Let's begin with the starting design, a 94-residue minibinder, and how it sat on its target, the methylated-DNA--protein-cysteine methyltransferase from Alphaproteobacteria. Every structure and binding effect described here was a computational prediction, not a measurement.

The starting design: SLVLVNAIVTSLIIAYIYLKKYFNFVALKQAKGDNPARVRALFERTLKEAEELEKEVEEYYNSLSDKYKEQKEQLEELLKKVRELIRETKEALS

The target: MYSATLSTPVGPLTVTSNGTAITRVSWEGPKGHDARPELTEALSQLDAYFEGTLKDFDLPLAVEAPAFQVQVCEVMQSIPFGETLTYGDIAKRLDVPAQAIGQACGGNPIPVIIPCHRVLGATSLGGYSGEGGVETKVWLLRHEGAAGLLI

This is the structural model for those sequences.
């Protein structure tokens, strides 16, 4: 297990790899300083995303979770920069209750890179499991110029 | 209406928070000695957006009826914060 940490507008982010793919992004825990190619690339892309020059991540990801969680993460990865889906939209696509989508989004092991912040409630922003909660979600959505951001 | 007024005030506060966090991010890059030309460009963008926000806050404050005393006080406090951010950003560019 390897990790490296980047300072961002939403606080320090630690990226974790299994040696070949990114498995986790977290705000909590000890800072990392490992020099792995996949971590260096992830930190470079995250830095460009926060600077406003990168809109689509191209990184090797390994979502180490049950099949349903992986399936929901794949749908979230398909949401373009600056766009959003609702929990209901994903629920309909996957033919499951919307509550199950909300739980899977909250369990996203690779936030920011897998854009769970782009998933909203029908009449609300919904939750966010990252540091700062809804404030971080709002920051990311405003950063992306997302359509629902008159909040 | 009070609901609409509070929504607009909240939107302006969110814009300030966005810019303040972005400023802090760029300031840390500057302190670490990252690419000076890029850092300068990021501060210039921040300054432009902060000056636009200052204008928006002032204009809304002036347009708002005095019956919204609490919201006008929030806007006065916000305006001070936005002006401080402008000053800090200009200092970073100097």
């Amino acid at each position: 297990m390897y990790s490296a940490t980047l300072s961002t507008p939403v606080g320090p982010l630690t990226v974790t790899s299994n040696g070949t793919a990114i498995t986790r992004v977290s705000w909590e825990g000890p800072k990392g300083h490992d020099a792995r190619p996949e971590l260096t690339e992830a930190l470079s892309q995250l830095d460009a995303y926060f600077e406003g020059t990168l809109k689509d991540f191209d990184l090797p990801l390994a979502v180490e979770a049950p099949a349903f969680q992986v399936q929901v993460c794949e749908v979230m990865q398909s949401i373009p920069f600056g766009e959003t889906l609702t929990y209901g939209d994903i629920a309909k696509r996957l033919d499951v209750p919307a509550q199950a989508i909300g739980q899977a989004c909250g369990g996203n092991p690779i936030p920011v890179i897998i854009p769970c912040h782009r998933v909203l409630g029908a009449t609300s922003l919904g939750g966010y499991s990252g540091e700062g909660g809804v404030e971080t979600k709002v920051w990311l959505l405003r950063h992306e110029g997302a359509a629902g951001l008159l909040i | 209406s009070l609901v609409l007024v509070n929504a607009i005030v909240t939107s302006l506060i969110i814009a300030y928070i966005y810019l303040k966090k972005y400023f802090n991010f760029v300031a840390l890059k500057q302190a670490k000695g990252d690419n000076p030309a890029r850092v300068r460009a990021l501060f210039e963008r921040t300054l432009k957006e902060a000056e636009e926000l200052e204008k928006e806050v002032e204009e809304y404050y002036n347009s708002l009826s005095d019956k919204y005393k609490e919201q006008k006080e929030q806007l006065e406090e916000l305006l001070k914060k936005v002006r401080e951010l402008i000053r800090e950003t200009k200092e970073a560019l100097s």

The binder laid its first helix across two patches of the target. At one, binder I14 rested on target V138, while binder Y18 packed against target W139, R142 and H143. At the other, binder F25 nestled against target T8, P9, F50 and E51, and binder K29 formed salt bridges with target D47 and E51. In between, binder K21 and Y22 both leaned on target W139. From the second helix, binder R38, L42 and R45 converged on target E51.

Each mutant was built from, and compared with, the best design up to that point, which we'll call the parent sequence.

## Mutant 1: K32→R and A41→E

Binding was evaluated for K32→R with A41→E, which together were predicted to help. Binder position 32 only grazed target S7, as lysine or arginine, and position 41 on the second helix had no lasting target contact either way. The contacts did not explain the gain. Both swaps were carried forward.

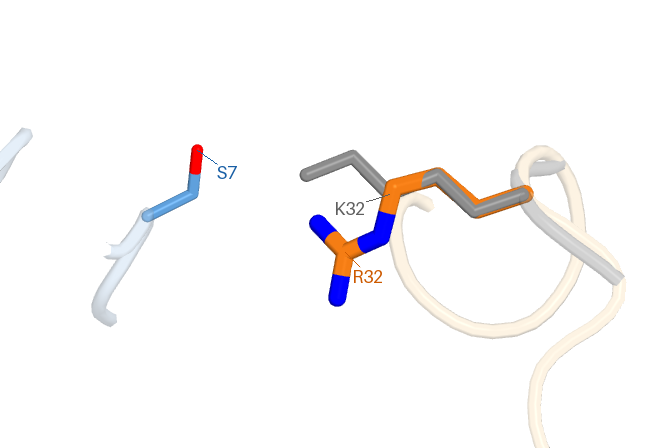
K32→R beside target S7, with the old side chain in gray, the new one in orange and the target in blue. In every panel, a dashed line is a polar contact in that particular model; only those that persist from model to model count as bonds in the text.

## Mutant 2: Y18→R

Y18→R was a large predicted regression from the parent sequence. The tyrosine had packed against target W139, R142 and H143 and hydrogen-bonded to H143. With arginine, the binder could not be placed reliably. A flexible, positive side chain was probably a poor substitute for a flat ring, particularly beside the target's own arginine.

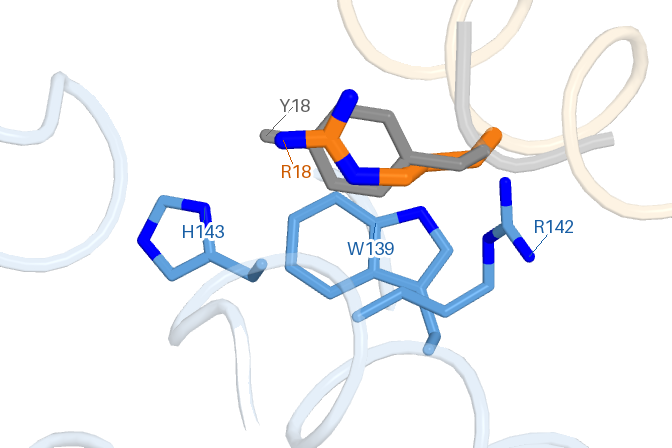
Y18→R with target W139, R142 and H143.

## Mutant 3: K21→N and L28→I

With K21→N and L28→I, modelled target engagement fell far below that of the parent sequence. Binder K21 had rested on target W139; asparagine kept that contact, packed against target P9 and hydrogen-bonded to its backbone. Binder position 28 brushed target S7 before and after. These contacts left the loss unexplained, and neither swap could be singled out.

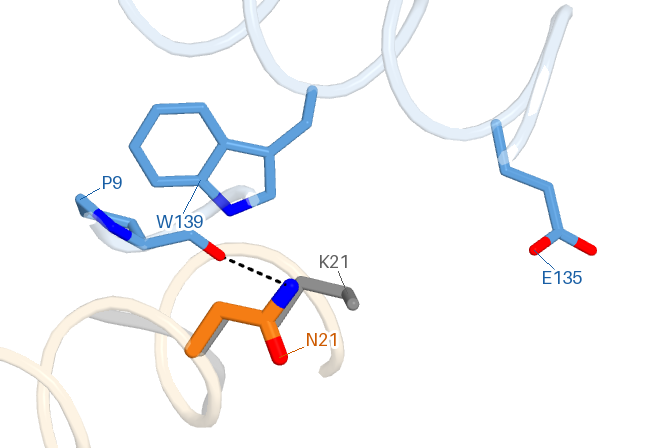
K21→N with target P9, E135 and W139.

## Mutant 4: Y22→V

Relative to the parent sequence, Y22→V was expected to bind worse. Tyrosine had lain against target E51 and W139 and hydrogen-bonded to the E51 backbone. Valine, apparently too short to span the gap, only skimmed W139. Binder R38 picked up a hydrogen bond to the E51 backbone, but that did not make up the difference.

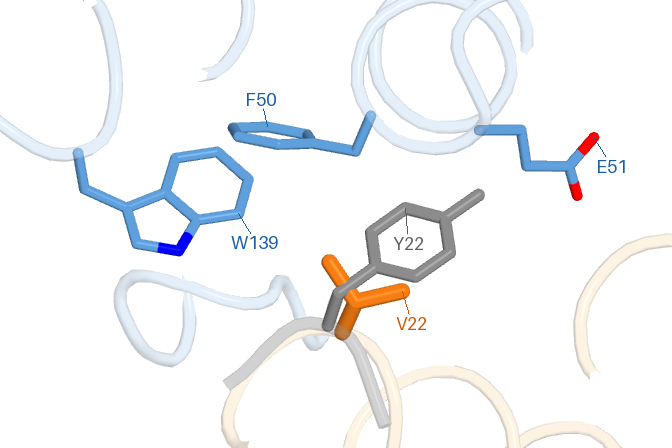
Y22→V with target F50, E51 and W139.

## Mutant 5: S11→E and L42→F

S11→E with L42→F neither helped nor hurt predicted binding. Binder S11 had been just within reach of target L150, and glutamate made only glancing contact with L150 and R142. At binder position 42, phenylalanine rested on target E51 as leucine had. Neither swap was kept.

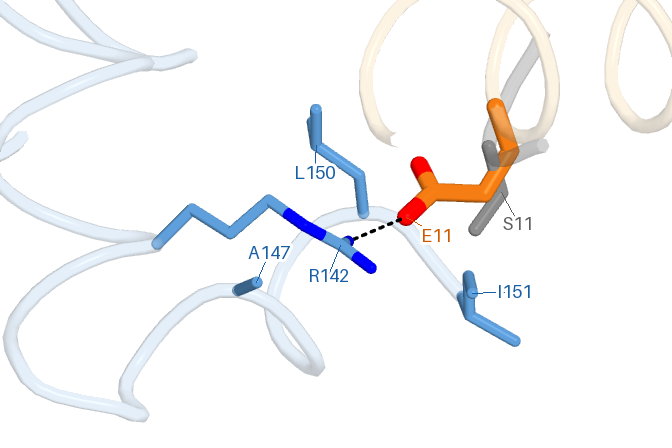
S11→E with target R142, A147, L150 and I151.

## Mutant 6: Y18→D and F25→S

Y18→D with F25→S came out as a steep computed regression. The binder lost one ring that had covered target W139, R142 and H143, and another that had covered target T8, P9, F50 and E51. No dependable complex emerged. Small polar side chains presumably could not replace that much packing surface.

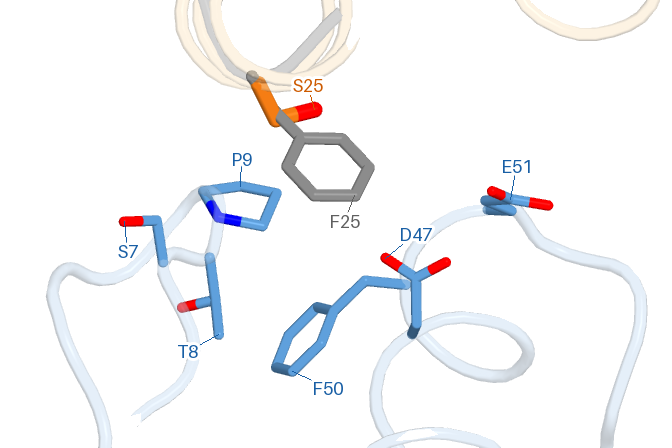
F25→S laid onto the parent sequence's pose, with target T8, P9, F50 and E51.

## Mutant 7: F25→V

The predicted effect of F25→V alone was greatly reduced target engagement. Phenylalanine had reached across target T8, P9, F50 and E51, whereas the valine mutant had no trustworthy placement. Valine is hydrophobic too, so this patch seemed to need the size and shape of the ring as well as its nonpolar character.

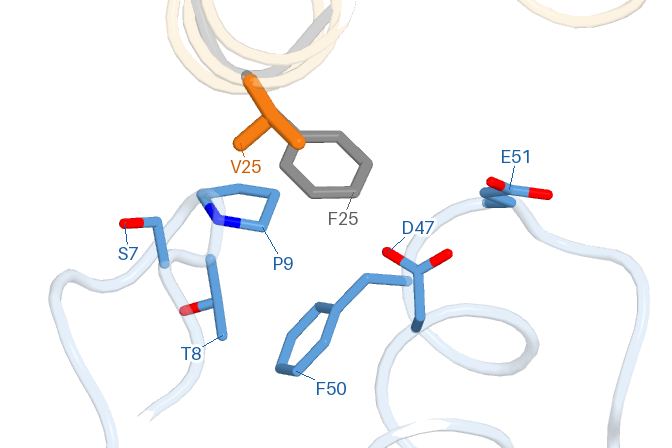
F25→V laid onto the parent sequence's pose, with target T8, P9, F50 and E51.

## Mutant 8: K29→S

Compared with the parent sequence, K29→S was predicted to bind far worse. Lysine had formed salt bridges with target D47 and E51 and lain along E51. Serine offered neither the charge nor the reach, a likely reason why the binder's position became uncertain.

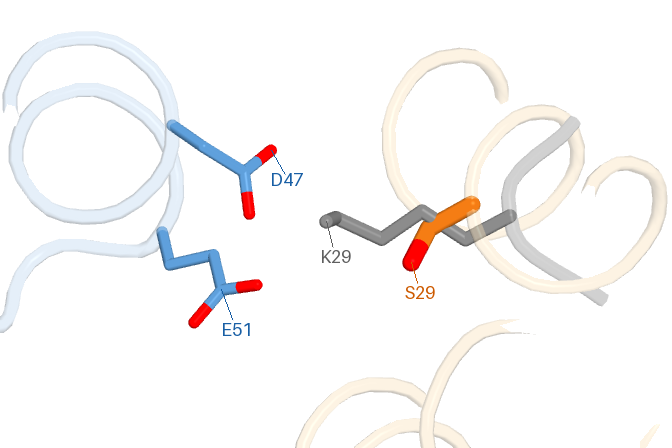
K29→S laid onto the parent sequence's pose, with target D47 and E51.

## Mutant 9: S11→L and R38→S

When S11→L and R38→S were evaluated together, they hurt modelled binding. Binder position 11 traded a faint touch on target L150 for packing against target I151. Binder position 38, however, gave up its salt bridge to target E51, which serine scarcely reached. The lost charge pair may have outweighed the new packing, although neither swap was tested alone.

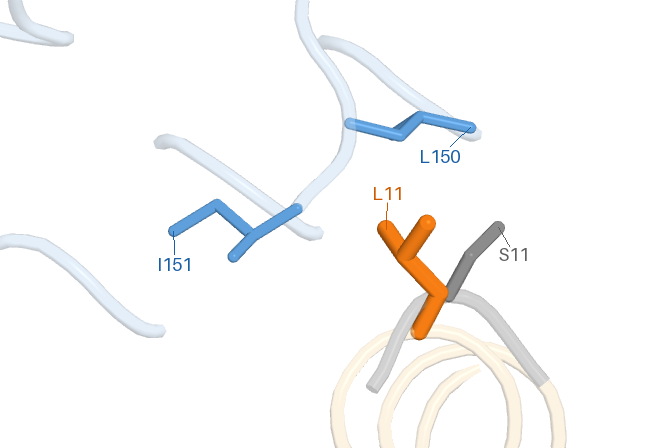
S11→L with target L150 and I151.

## Mutant 10: Y18→S and K29→N

Y18→S with K29→N marked a major predicted step down from the parent sequence. The swaps removed both the ring that had sat on target W139, R142 and H143 and the charge that had paired with target D47 and E51. The resulting complex was too uncertain to interpret, in keeping with the single swaps at these positions.

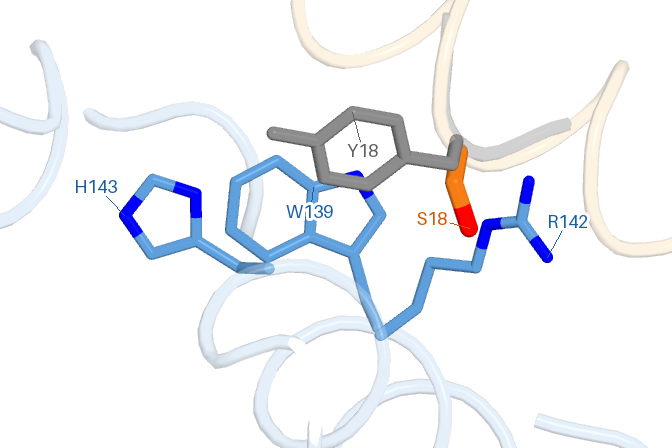
Y18→S laid onto the parent sequence's pose, with target W139, R142 and H143.

## Mutant 11: K29→D

Computed target engagement dropped sharply with K29→D. Where lysine had complemented target D47 and E51, aspartate would have brought another negative charge, and no convincing pose was found. Repulsion may have contributed, but neutral serine had also fared badly, so losing the lysine was probably enough.

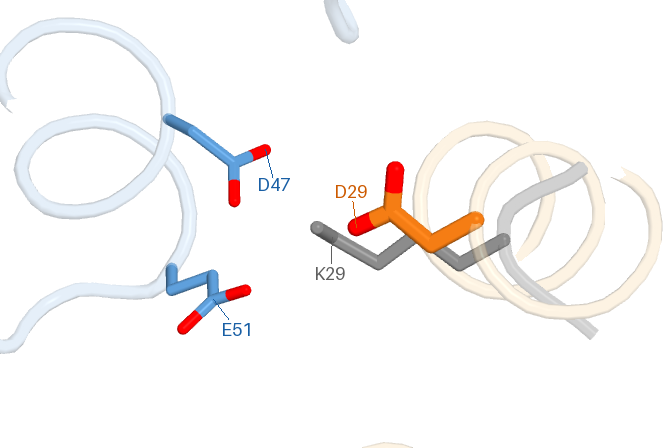
K29→D laid onto the parent sequence's pose, with target D47 and E51.

## Mutant 12: I14→Y

Relative to the parent sequence, I14→Y was expected to bind better. Isoleucine had packed only against target V138, while tyrosine spread across E135, V138 and I151. Its neighbours gained as well: binder S11 hydrogen-bonded to target R142 through both backbone and side chain, and binder I17 settled against target E135. The broader side chain seemed to seat this end of the helix more fully. Y14 joined R32 and E41 in the parent sequence.

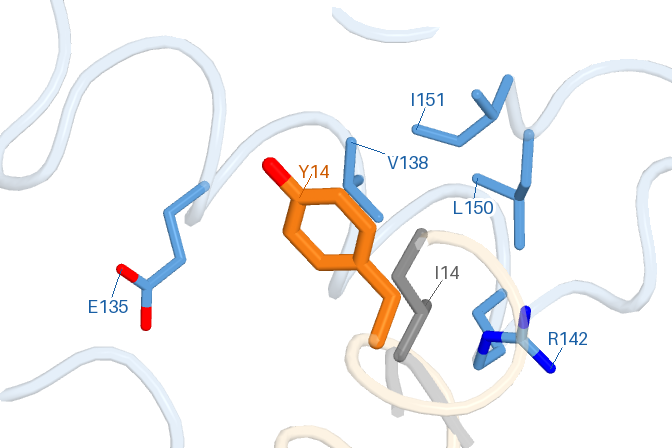
I14→Y with target E135, V138, R142, L150 and I151.

## Mutant 13: S11→T and Y22→L

S11→T with Y22→L was predicted neither to help nor to hurt binding. Threonine lost the serine's hydrogen bonds and merely brushed target R142, L150 and I151. Leucine lay at the edge of target F50 and W139, and binder positions 22 and 45 both stopped hydrogen-bonding to the target's E51 backbone. The contacts showed no clear compensation, so perhaps those bonds contributed little. The parent sequence stayed as it was.

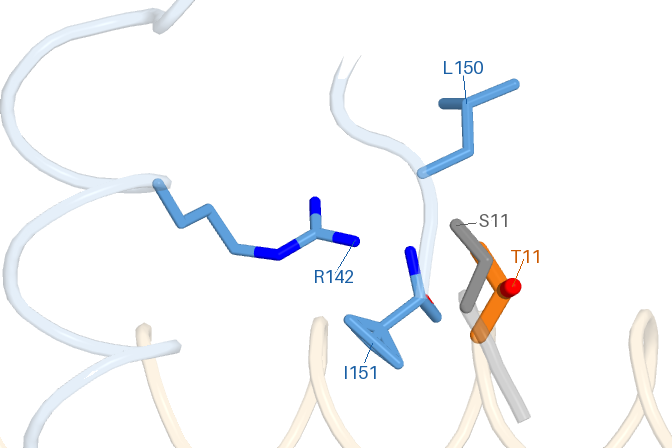
S11→T with target R142, L150 and I151.

## Mutant 14: Y22→M and D34→E

Y22→M with D34→E was a computed improvement on the parent sequence. Methionine gave up the tyrosine's hydrogen bond to the backbone of target E51 and packed against target W139. Binder R45 also let go of that backbone, while binder R38 bonded to it. A long, flexible, nonpolar side chain plausibly suited the tryptophan. Binder position 34, in a loop, made no steady target contact before or after, but its share of the gain could not be separated out. Both swaps were carried forward.

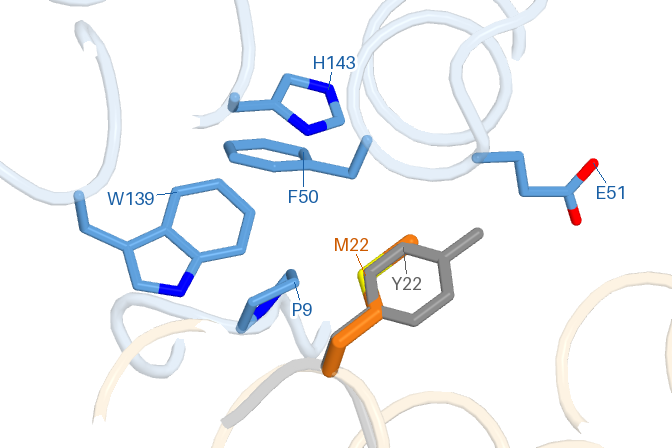
Y22→M with target P9, F50, E51, W139 and H143.

## Mutant 15: I17→M and K29→Y

With I17→M and K29→Y, predicted target engagement was much reduced. Binder I17 had rested on target E135, and binder K29 had paired with target D47 and E51; the mutant could not be positioned with confidence. Given the earlier results, the missing lysine was the likelier cause, though the methionine might also have mattered.

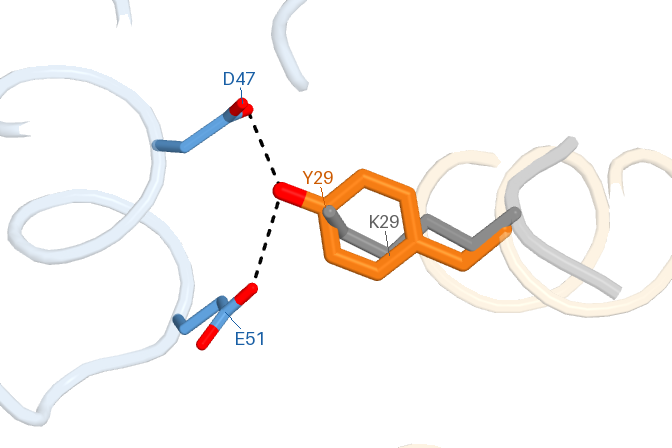
K29→Y with target D47 and E51.

## Mutant 16: A15→Q and M22→K

Against the parent sequence, A15→Q with M22→K was modelled as the weaker binder. Binder position 15 grazed target R142 in both forms. At position 22, methionine's packing against target W139 gave way to lysine's light touches on F50, E51, W139 and H143. Length alone seemed insufficient here, and a charged tip may have been unwelcome among these rings, though the glutamine's part was unknown.

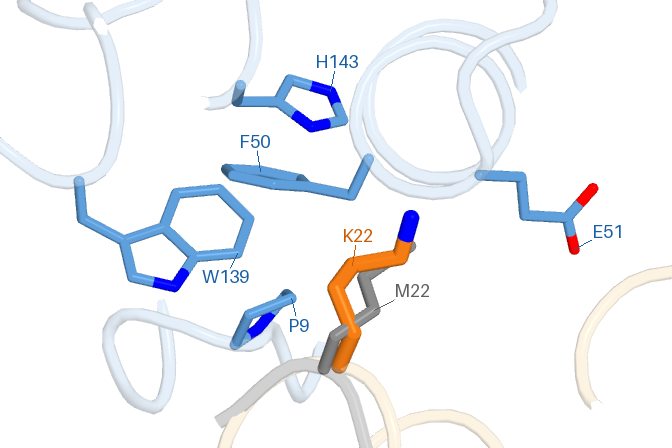
M22→K with target P9, F50, E51, W139 and H143.

## Mutant 17: I17→F and Y18→L

Binding was evaluated for I17→F with Y18→L, which were predicted to hurt it badly. Binder I17 had contacted target E135, and binder Y18 had engaged target W139, R142 and H143. No reliable arrangement replaced them. Leucine lacked the tyrosine's flat face and hydroxyl, and adding a ring one position earlier did not rescue the design.

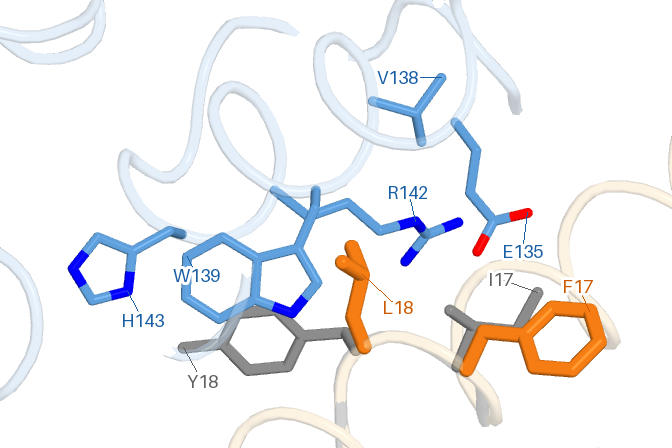
Y18→L and I17→F laid onto the parent sequence's pose, with target E135, V138, W139, R142 and H143.

## Mutant 18: I17→P

I17→P was a severe predicted regression from the parent sequence. Proline lost the isoleucine's packing against target E135 and hardly reached target W139. The damage spread in both directions: binder Y14 no longer packed against target E135 and V138, and binder K21 lost the salt bridge it had been making with E135. Proline cannot donate a backbone hydrogen bond, so it probably distorted the helix that presented these side chains.

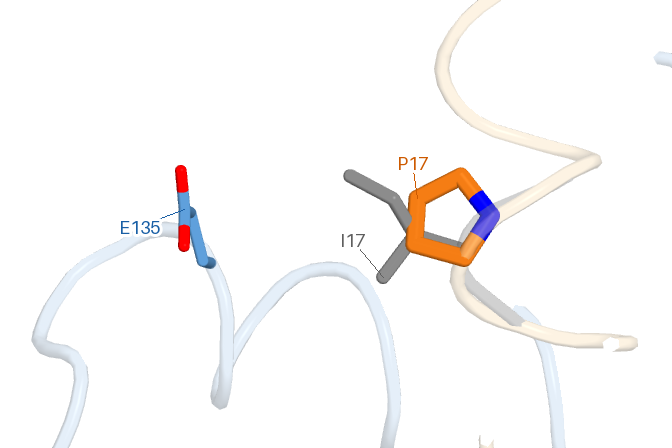
I17→P with target E135.

## The final design

The best design overall was mutant 14, carrying I14→Y, Y22→M, K32→R, D34→E and A41→E. It was predicted to bind far better than the starting design, and its interface was modelled with confidence.

Its sequence: SLVLVNAIVTSLIYAYIYLKKMFNFVALKQARGENPARVRELFERTLKEAEELEKEVEEYYNSLSDKYKEQKEQLEELLKKVRELIRETKEALS

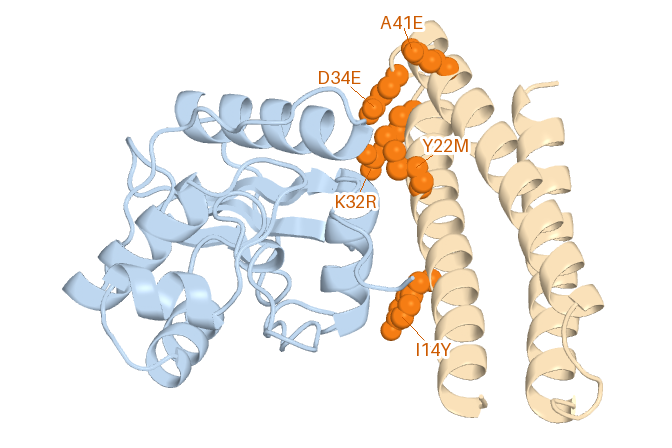
The whole final complex, with the target in pale blue, the binder in pale orange and the side chains that differ from the start as orange spheres.

So what did this target want from a binder? Above all, the predictions favored an unbroken helix with three anchors: a tyrosine at binder position 18 against target W139, R142 and H143, a phenylalanine at 25 against target T8, P9, F50 and E51, and a lysine at 29 paired with target D47 and E51. Every mutant that changed one of these fared far worse, including a single swap at each.

Around the anchors, the predictions favored a broad aromatic side chain at binder position 14, reaching target E135 and V138. They also leaned toward a long nonpolar one at 22 against target W139, a lysine at 21 near target E135 and an arginine at 38 paired with target E51, although those preferences rested on paired swaps. Binder positions 11 and 42 appeared more tolerant.

What the predictions argued against was replacing the anchoring rings, removing or reversing the positive charge facing the target's acidic patch, shrinking binder position 22 to valine, and putting proline in the middle of the binding helix.